Designing a minibinder against TusC

The target is the sulfurtransferase complex subunit TusC from Halieaceae: MSTKQSRKTLIITRHAPYAMGTAKAALDTILAMAAFDQPVSILFQGEGVLQLLPGQDSENSGMKSLLRQIASLVLYDVERVYVDSASADRFAVDLSTCPIAVCSLQQNQIRDLLLEHDTLLGF

The starting design is a 64-residue minibinder: MTQEEFVEKFQEYAEKKNIKGIVFEEYEDGIPVIDFPAEYPNSGSSPEKFEEVIKAFLEFLIEN

The site includes a target strand running from Thr119 to Phe123, helices bearing Met33, Phe36, Arg111 and Leu114, and loops bearing Arg7, Arg14 and Gln38. The binder lays its second strand alongside the target's, with its own helices nearby. Structures and outcomes alike, including any gain or loss of binding, are computed rather than measured.

Each trial mutates the baseline, the best design so far. Mutated residues are always the binder's, and the partners they touch are the target's.

1. What happens with Asp35 to Tyr, Leu61 to Phe and Ile62 to Phe? Asp35 forms a salt bridge with target Arg14, Leu61 touches Arg7, Met33 and Gln38, and Ile62 touches target Phe36. The variant comes out behind in the prediction. Tyr35 packs against Arg14 and Gly122, and Phe62 adds Gln38, but Phe61 loses Arg7 and binder Leu58 loses target Ala32 and Phe36. The new rings may not repay the lost charge pair and packing.

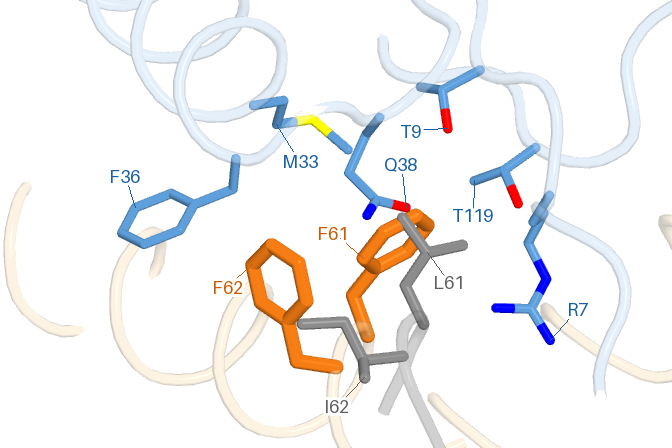
Leu61 to Phe and Ile62 to Phe near target Met33, Phe36 and Gln38, with old side chains gray, new ones orange and target residues blue. Dashes in these pictures mark polar contacts in a single prediction; the text follows the consensus of the predictions, so the two can differ.

2. How about Gln3 to Asn, Tyr27 to Val and Phe57 to Leu? Gln3 hydrogen-bonds to the backbone of target Leu114 and His117, Tyr27 meets Gln45 and Leu114, and Phe57 rests on Met33, Thr119 and Leu121. The prediction puts this far behind, with no reliable placement for the binder. All three side chains shrink, which probably loosens several supports at once.

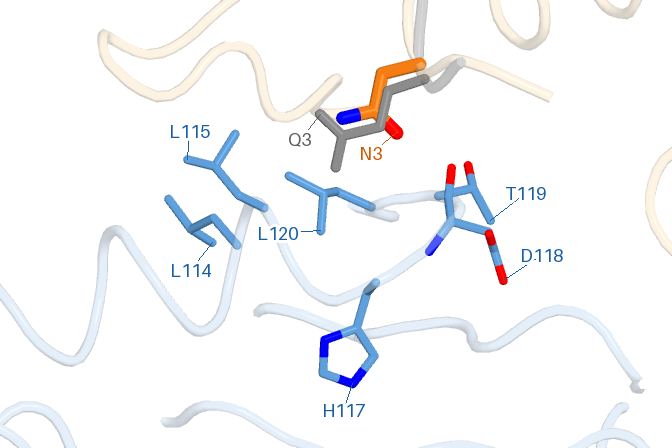
Gln3 to Asn, overlaid on the baseline pose, near target Leu114 and His117.

3. What follows from Val33 to Leu, Asp35 to Tyr and Ala38 to Pro? Val33 touches target Leu120, Asp35 pairs with Arg14, and Ala38 packs against Thr22 and shares a backbone hydrogen bond with it. The result is about level in the prediction, so the baseline stays. Leu33 extends to Leu121 and Gly122, Tyr35 lies on Gly122 and Phe123, and Pro38 touches Gly21 and Thr22. Extra packing may offset the lost salt bridge and hydrogen bond.

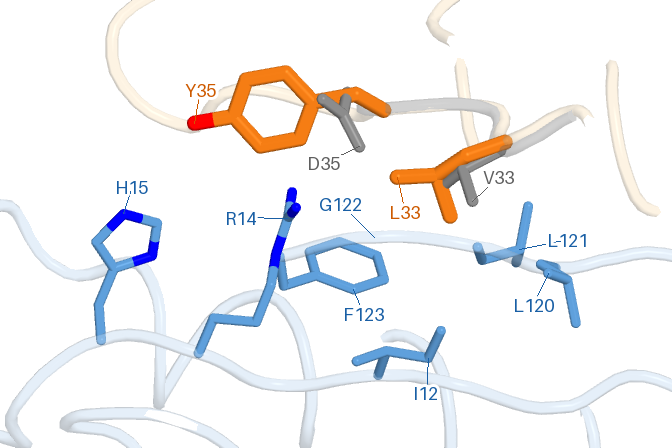
Val33 to Leu and Asp35 to Tyr near target Arg14 and Leu120 to Phe123.

4. Where do Gln3 to Leu, Glu28 to Tyr and Asp29 to Glu lead? Gln3 bonds to the target backbone, Glu28 grazes Gln107 and Arg111, and Asp29 forms a salt bridge with Arg111. The design falls behind in the prediction. Leu3 packs against Asp118 to Leu120, and Tyr28 reaches Gln45, Ile110 and Leu114, but Glu29 finds no lasting partner. Losing well-placed polar bonds may be the cost, and keeping a charge does not guarantee keeping its bridge.

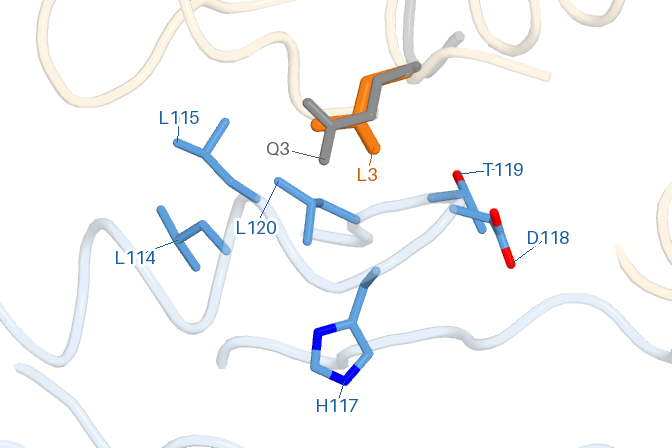
Gln3 to Leu near target Leu114 and His117 to Leu120.

5. What if Val23 to Leu accompanies Asp35 to Tyr and Ala38 to Pro? Val23 has no stable target contact, while the other two meet Arg14 and Thr22 respectively. This roughly ties in the prediction and is not kept. Leu23 stays clear of the target, Tyr35 touches Gly122, and Pro38 touches Thr22. The Arg14 bridge from position 35 appears dispensable in this setting.

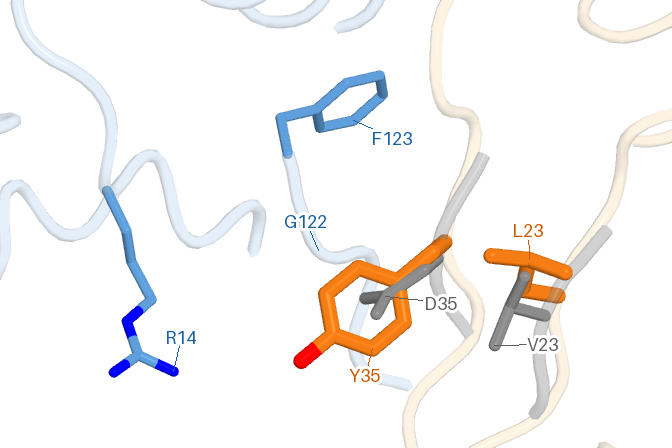
Asp35 to Tyr and Val23 to Leu, with target Arg14, Gly122 and Phe123.

6. How do Pro47 to Asp, Phe50 to Arg and Ile62 to Phe fare? Pro47 makes no regular target contact, Phe50 rests on target Ala25, Asp28 and Phe123, and Ile62 touches target Phe36. The variant comes out ahead in the prediction, and all three mutations enter the baseline. Asp47 stays off the target, Arg50 touches Thr22, Phe62 spans Phe36 and Gln38, and binder Ile54 now reaches Phe123. The second helix may sit better, but Phe62 and that Ile54 contact also appear in trial 1, so the contacts leave the gain unexplained.

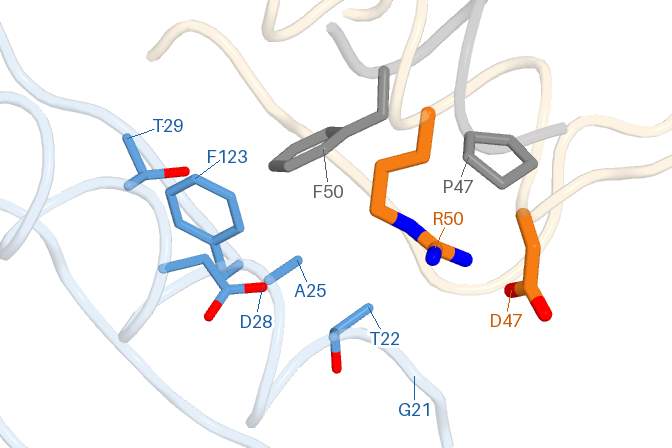
Phe50 to Arg and Pro47 to Asp, with target Thr22, Ala25, Asp28 and Phe123.

7. What do Asp35 to Tyr, Ala38 to Pro and Ser43 to Pro do here? Asp35 pairs with target Arg14, Ala38 now only brushes Thr22, and Ser43 has no steady partner. The prediction places the variant far behind. Tyr35 packs against Arg14, Gly122 and Phe123 and hydrogen-bonds to His15, which Pro38 also touches, while binder Arg50 loses Thr22. Since the first two mutations were tolerated earlier, loop strain from Pro43 or the changed baseline may be responsible.

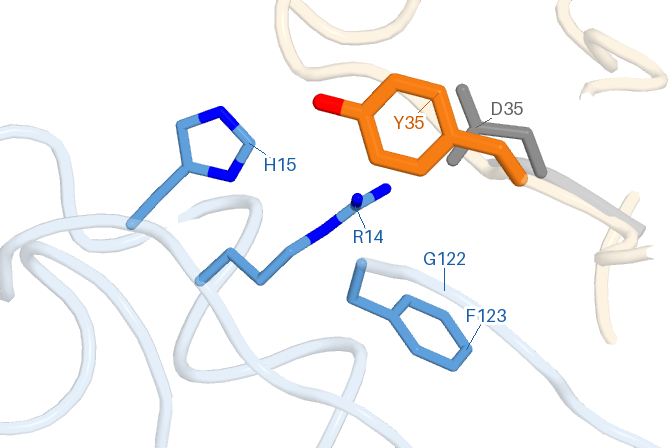
Asp35 to Tyr near target Arg14, His15, Gly122 and Phe123.

8. What comes of Tyr27 to Leu and Val33 to Leu? Tyr27 currently touches target Ile12 and Leu114 and hydrogen-bonds to Arg14, while Val33 touches Leu120 and Leu121. The pair moves ahead in the prediction, and both join the baseline. Leu27 keeps only Leu114, Leu33 adds Gly122, and binder Asn64 regains a backbone hydrogen bond to Arg7. Two leucines may fit this largely hydrophobic patch more snugly, though their shares cannot be separated.

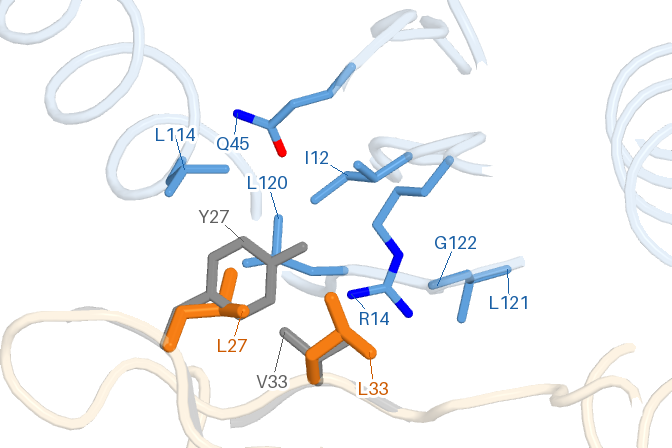
Val33 to Leu and Tyr27 to Leu near target Ile12, Leu114 and Leu120 to Gly122.

9. What about Glu4 to Lys, Gln11 to Lys and Pro41 to Val, none of which steadily touches the target? They land far behind in the prediction. The new residues also stay off the target, so contacts offer no explanation. Added positive charge or a looser loop might disturb the binder itself.

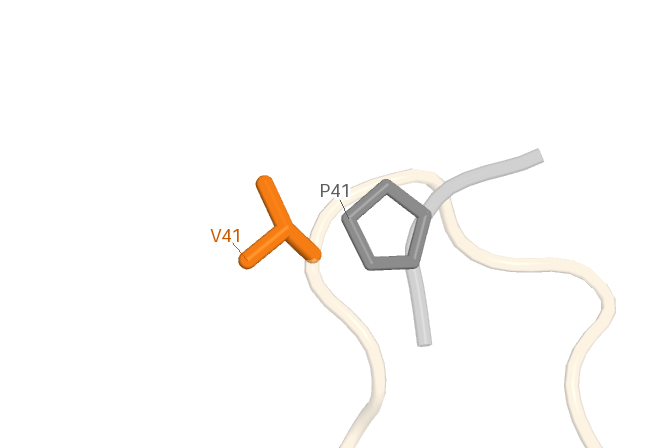
Pro41 to Val, with no target residue close enough to draw.

10. How does the design respond to Pro32 to Ile, Ile34 to Met and Phe57 to Gln? Pro32 skims target Leu120, Ile34 makes backbone hydrogen bonds with Leu120 and Gly122, and both Ile34 and Phe57 pack against Leu121. It comes out far behind in the prediction, and its position becomes uncertain. Flexible methionine and polar glutamine probably cover Leu121 poorly, and replacing the proline may reshape the strand.

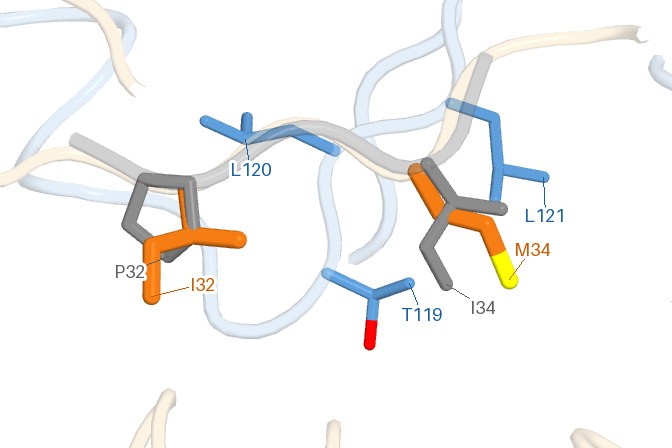
Ile34 to Met and Pro32 to Ile near target Thr119 to Leu121.

11. What results from Glu28 to Tyr, Leu33 to Glu and Leu61 to Gly? Glu28 grazes target Gln107, Leu33 covers Leu120 to Gly122, and Leu61 touches Arg7, Met33 and Gln38. This trails far behind in the prediction, without a trustworthy binding arrangement. Glutamate would put a charge against hydrophobic residues, and glycine removes packing and tends to weaken helices, so either could be the cause.

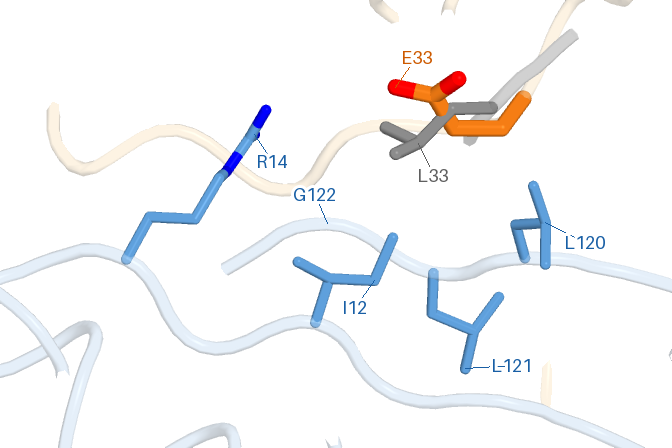
Leu33 to Glu, overlaid on the baseline pose, near target Leu120 to Gly122.

12. And Leu27 to Tyr, Phe36 to Thr and Asn64 to Asp? Leu27 touches target Leu114, binder Phe36 packs against Leu121 and Phe123 while its backbone bonds to Gly122, and Asn64 bonds to Arg7. The prediction leaves the variant far behind and cannot dock it with confidence. Threonine is probably too small and polar to replace the ring, though the other mutations may contribute.

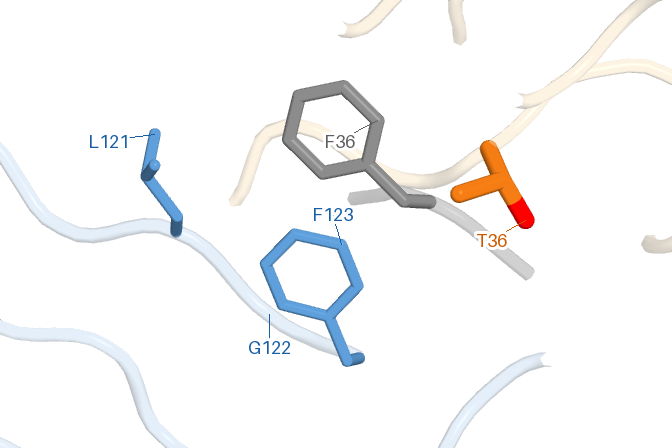
Phe36 to Thr, overlaid on the baseline pose, near target Leu121 to Phe123.

13. What is the effect of Met1 to Phe, Glu25 to Gly and Ala38 to Asp? Met1 brushes target Arg7 and Asp118, Glu25 forms a salt bridge with Arg14, and Ala38 brushes Thr22. The variant comes out behind in the prediction. Phe1 remains marginal, Asp38 hydrogen-bonds to His15 and Thr22, and Gly25 loses Arg14. The missing bridge, or a floppier strand, may outweigh the new bonds.

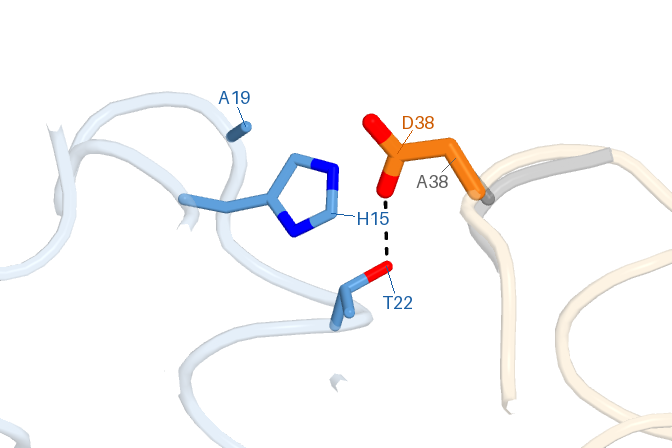
Ala38 to Asp near target His15, Ala19 and Thr22.

14. What if Glu25 and Asp35, both paired with target Arg14, each change to Tyr? The design finishes behind in the prediction. Tyr25 has no lasting contact and Tyr35 touches only Gly122. Leaving the arginine without an acidic partner is a plausible reason.

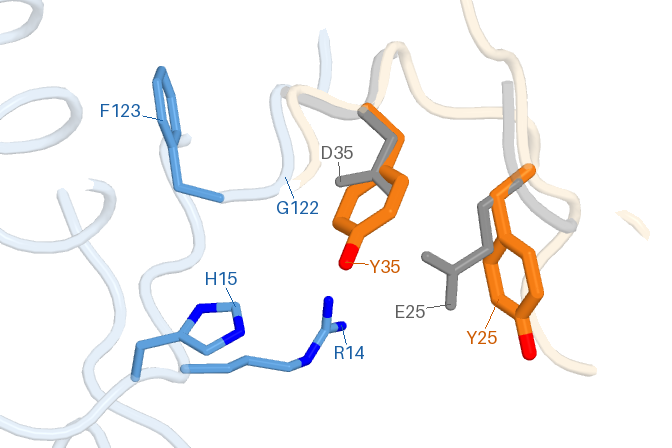
Asp35 to Tyr and Glu25 to Tyr near target Arg14 and Gly122.

15. How do Glu28 to Gln, Glu59 to Lys and Phe62 to Leu compare? Glu28 skims target Gln107, Glu59 has no regular partner, and Phe62 rests on target Phe36 and Gln38. The prediction puts them behind. Leu62 keeps both partners, while Gln28 and Lys59 have none, so contacts explain little. The smaller side chain or, as in trial 9, a less negative binder may matter.

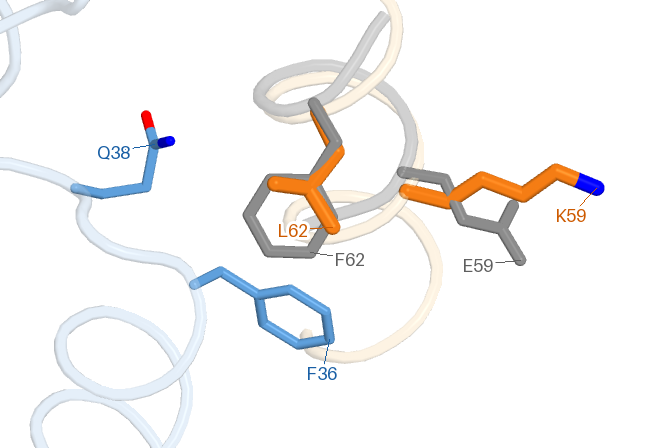
Phe62 to Leu and Glu59 to Lys, with target Phe36 and Gln38.

16. What happens with Glu25 to Tyr and Phe36 to Leu? Glu25 pairs with target Arg14, and binder Phe36 meets Leu121, Gly122 and Phe123. This combination drops behind in the prediction. Tyr25 again finds no partner, and Leu36 keeps Leu121 and the Gly122 backbone bond but loses Phe123. Both the lost bridge and the lost aromatic packing could count.

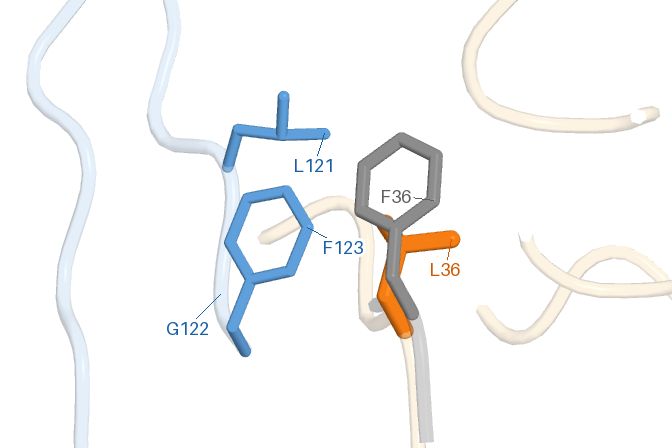
Phe36 to Leu near target Leu121 to Phe123.

17. Where do Asp29 to Leu, Ile34 to Val and Phe57 to Met leave the design? Asp29 pairs with target Arg111, Ile34 bonds to the backbone of Leu120 and Gly122, and both Ile34 and Phe57 touch Leu121. It ends up far behind in the prediction. Leu29 merely packs against Arg111, Val34 keeps only the Gly122 bond, and Met57 still touches Leu121. Weaker strand pairing and the lost salt bridge are likely contributors.

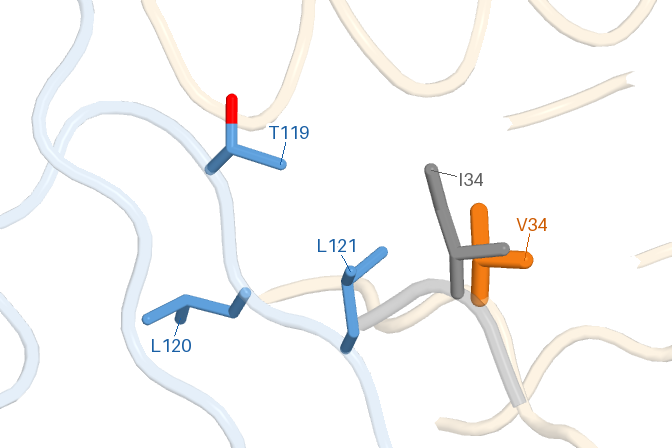
Ile34 to Val near target Thr119 to Leu121.

18. What do Leu27 to Tyr, Arg50 to Glu and Phe62 to Pro bring? Leu27 touches target Leu114, Arg50 brushes Thr22 and Ala25, and Phe62 rests on target Phe36 and Gln38. The variant comes out far behind in the prediction. Tyr27 adds Ile12 and Gln45 and Glu50 touches Ala25, but Pro62 loses its partners and binder Glu25 loses Arg14. Proline probably disrupts the helix end, and tyrosine may unsettle the nearby salt bridge.

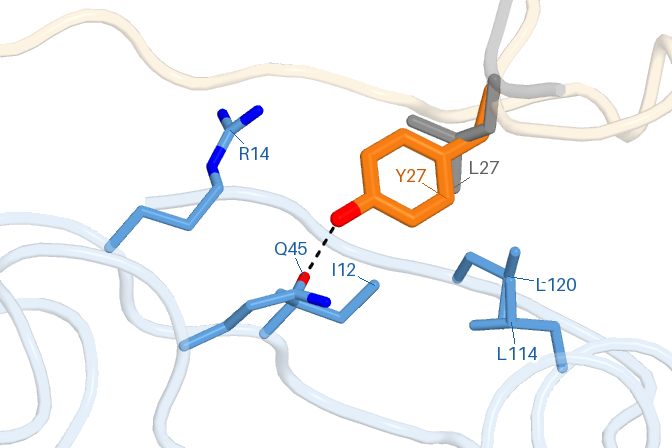
Leu27 to Tyr near target Ile12, Arg14, Gln45 and Leu114.

The best design is the one from trial 8, which carries Tyr27 to Leu, Val33 to Leu, Pro47 to Asp, Phe50 to Arg and Ile62 to Phe. It comes out far ahead of the start in the prediction, with a confidently modelled interface.

Its sequence is: MTQEEFVEKFQEYAEKKNIKGIVFEELEDGIPLIDFPAEYPNSGSSDEKREEVIKAFLEFLFEN

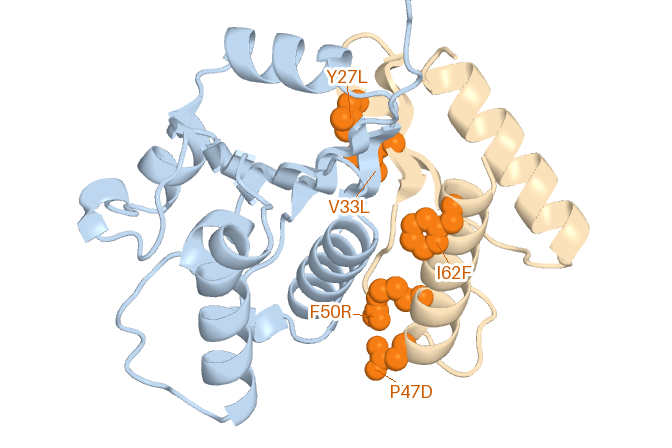
The final complex, with the target pale blue, the binder pale orange and side chains that differ from the start as orange spheres.

What does this target want from a binder? Because mutations came in groups, each preference is an inference. The predictions favor a strand paired with the backbone of target Leu120 and Gly122, surrounded by hydrophobic side chains. Binder Leu33, Ile34, Phe36 and Phe57 cover target Leu121, and binder Phe36 and Ile54 meet Phe123. Binder Leu27 and Ile31 cover target Leu114, while Leu58, Leu61 and Phe62 lie across target Met33, Phe36 and Gln38.

Around that core, the predictions favor acids at binder positions 25 and 35 for target Arg14, aspartate at 29 for Arg111, and glutamine at 3 to reach the target backbone. They disfavor small, polar or charged replacements in the core, glycine or proline at the end of the second helix, and possibly added lysines. Tyrosine at 35 is at best tolerated, and extra contacts alone do not reliably improve predicted binding.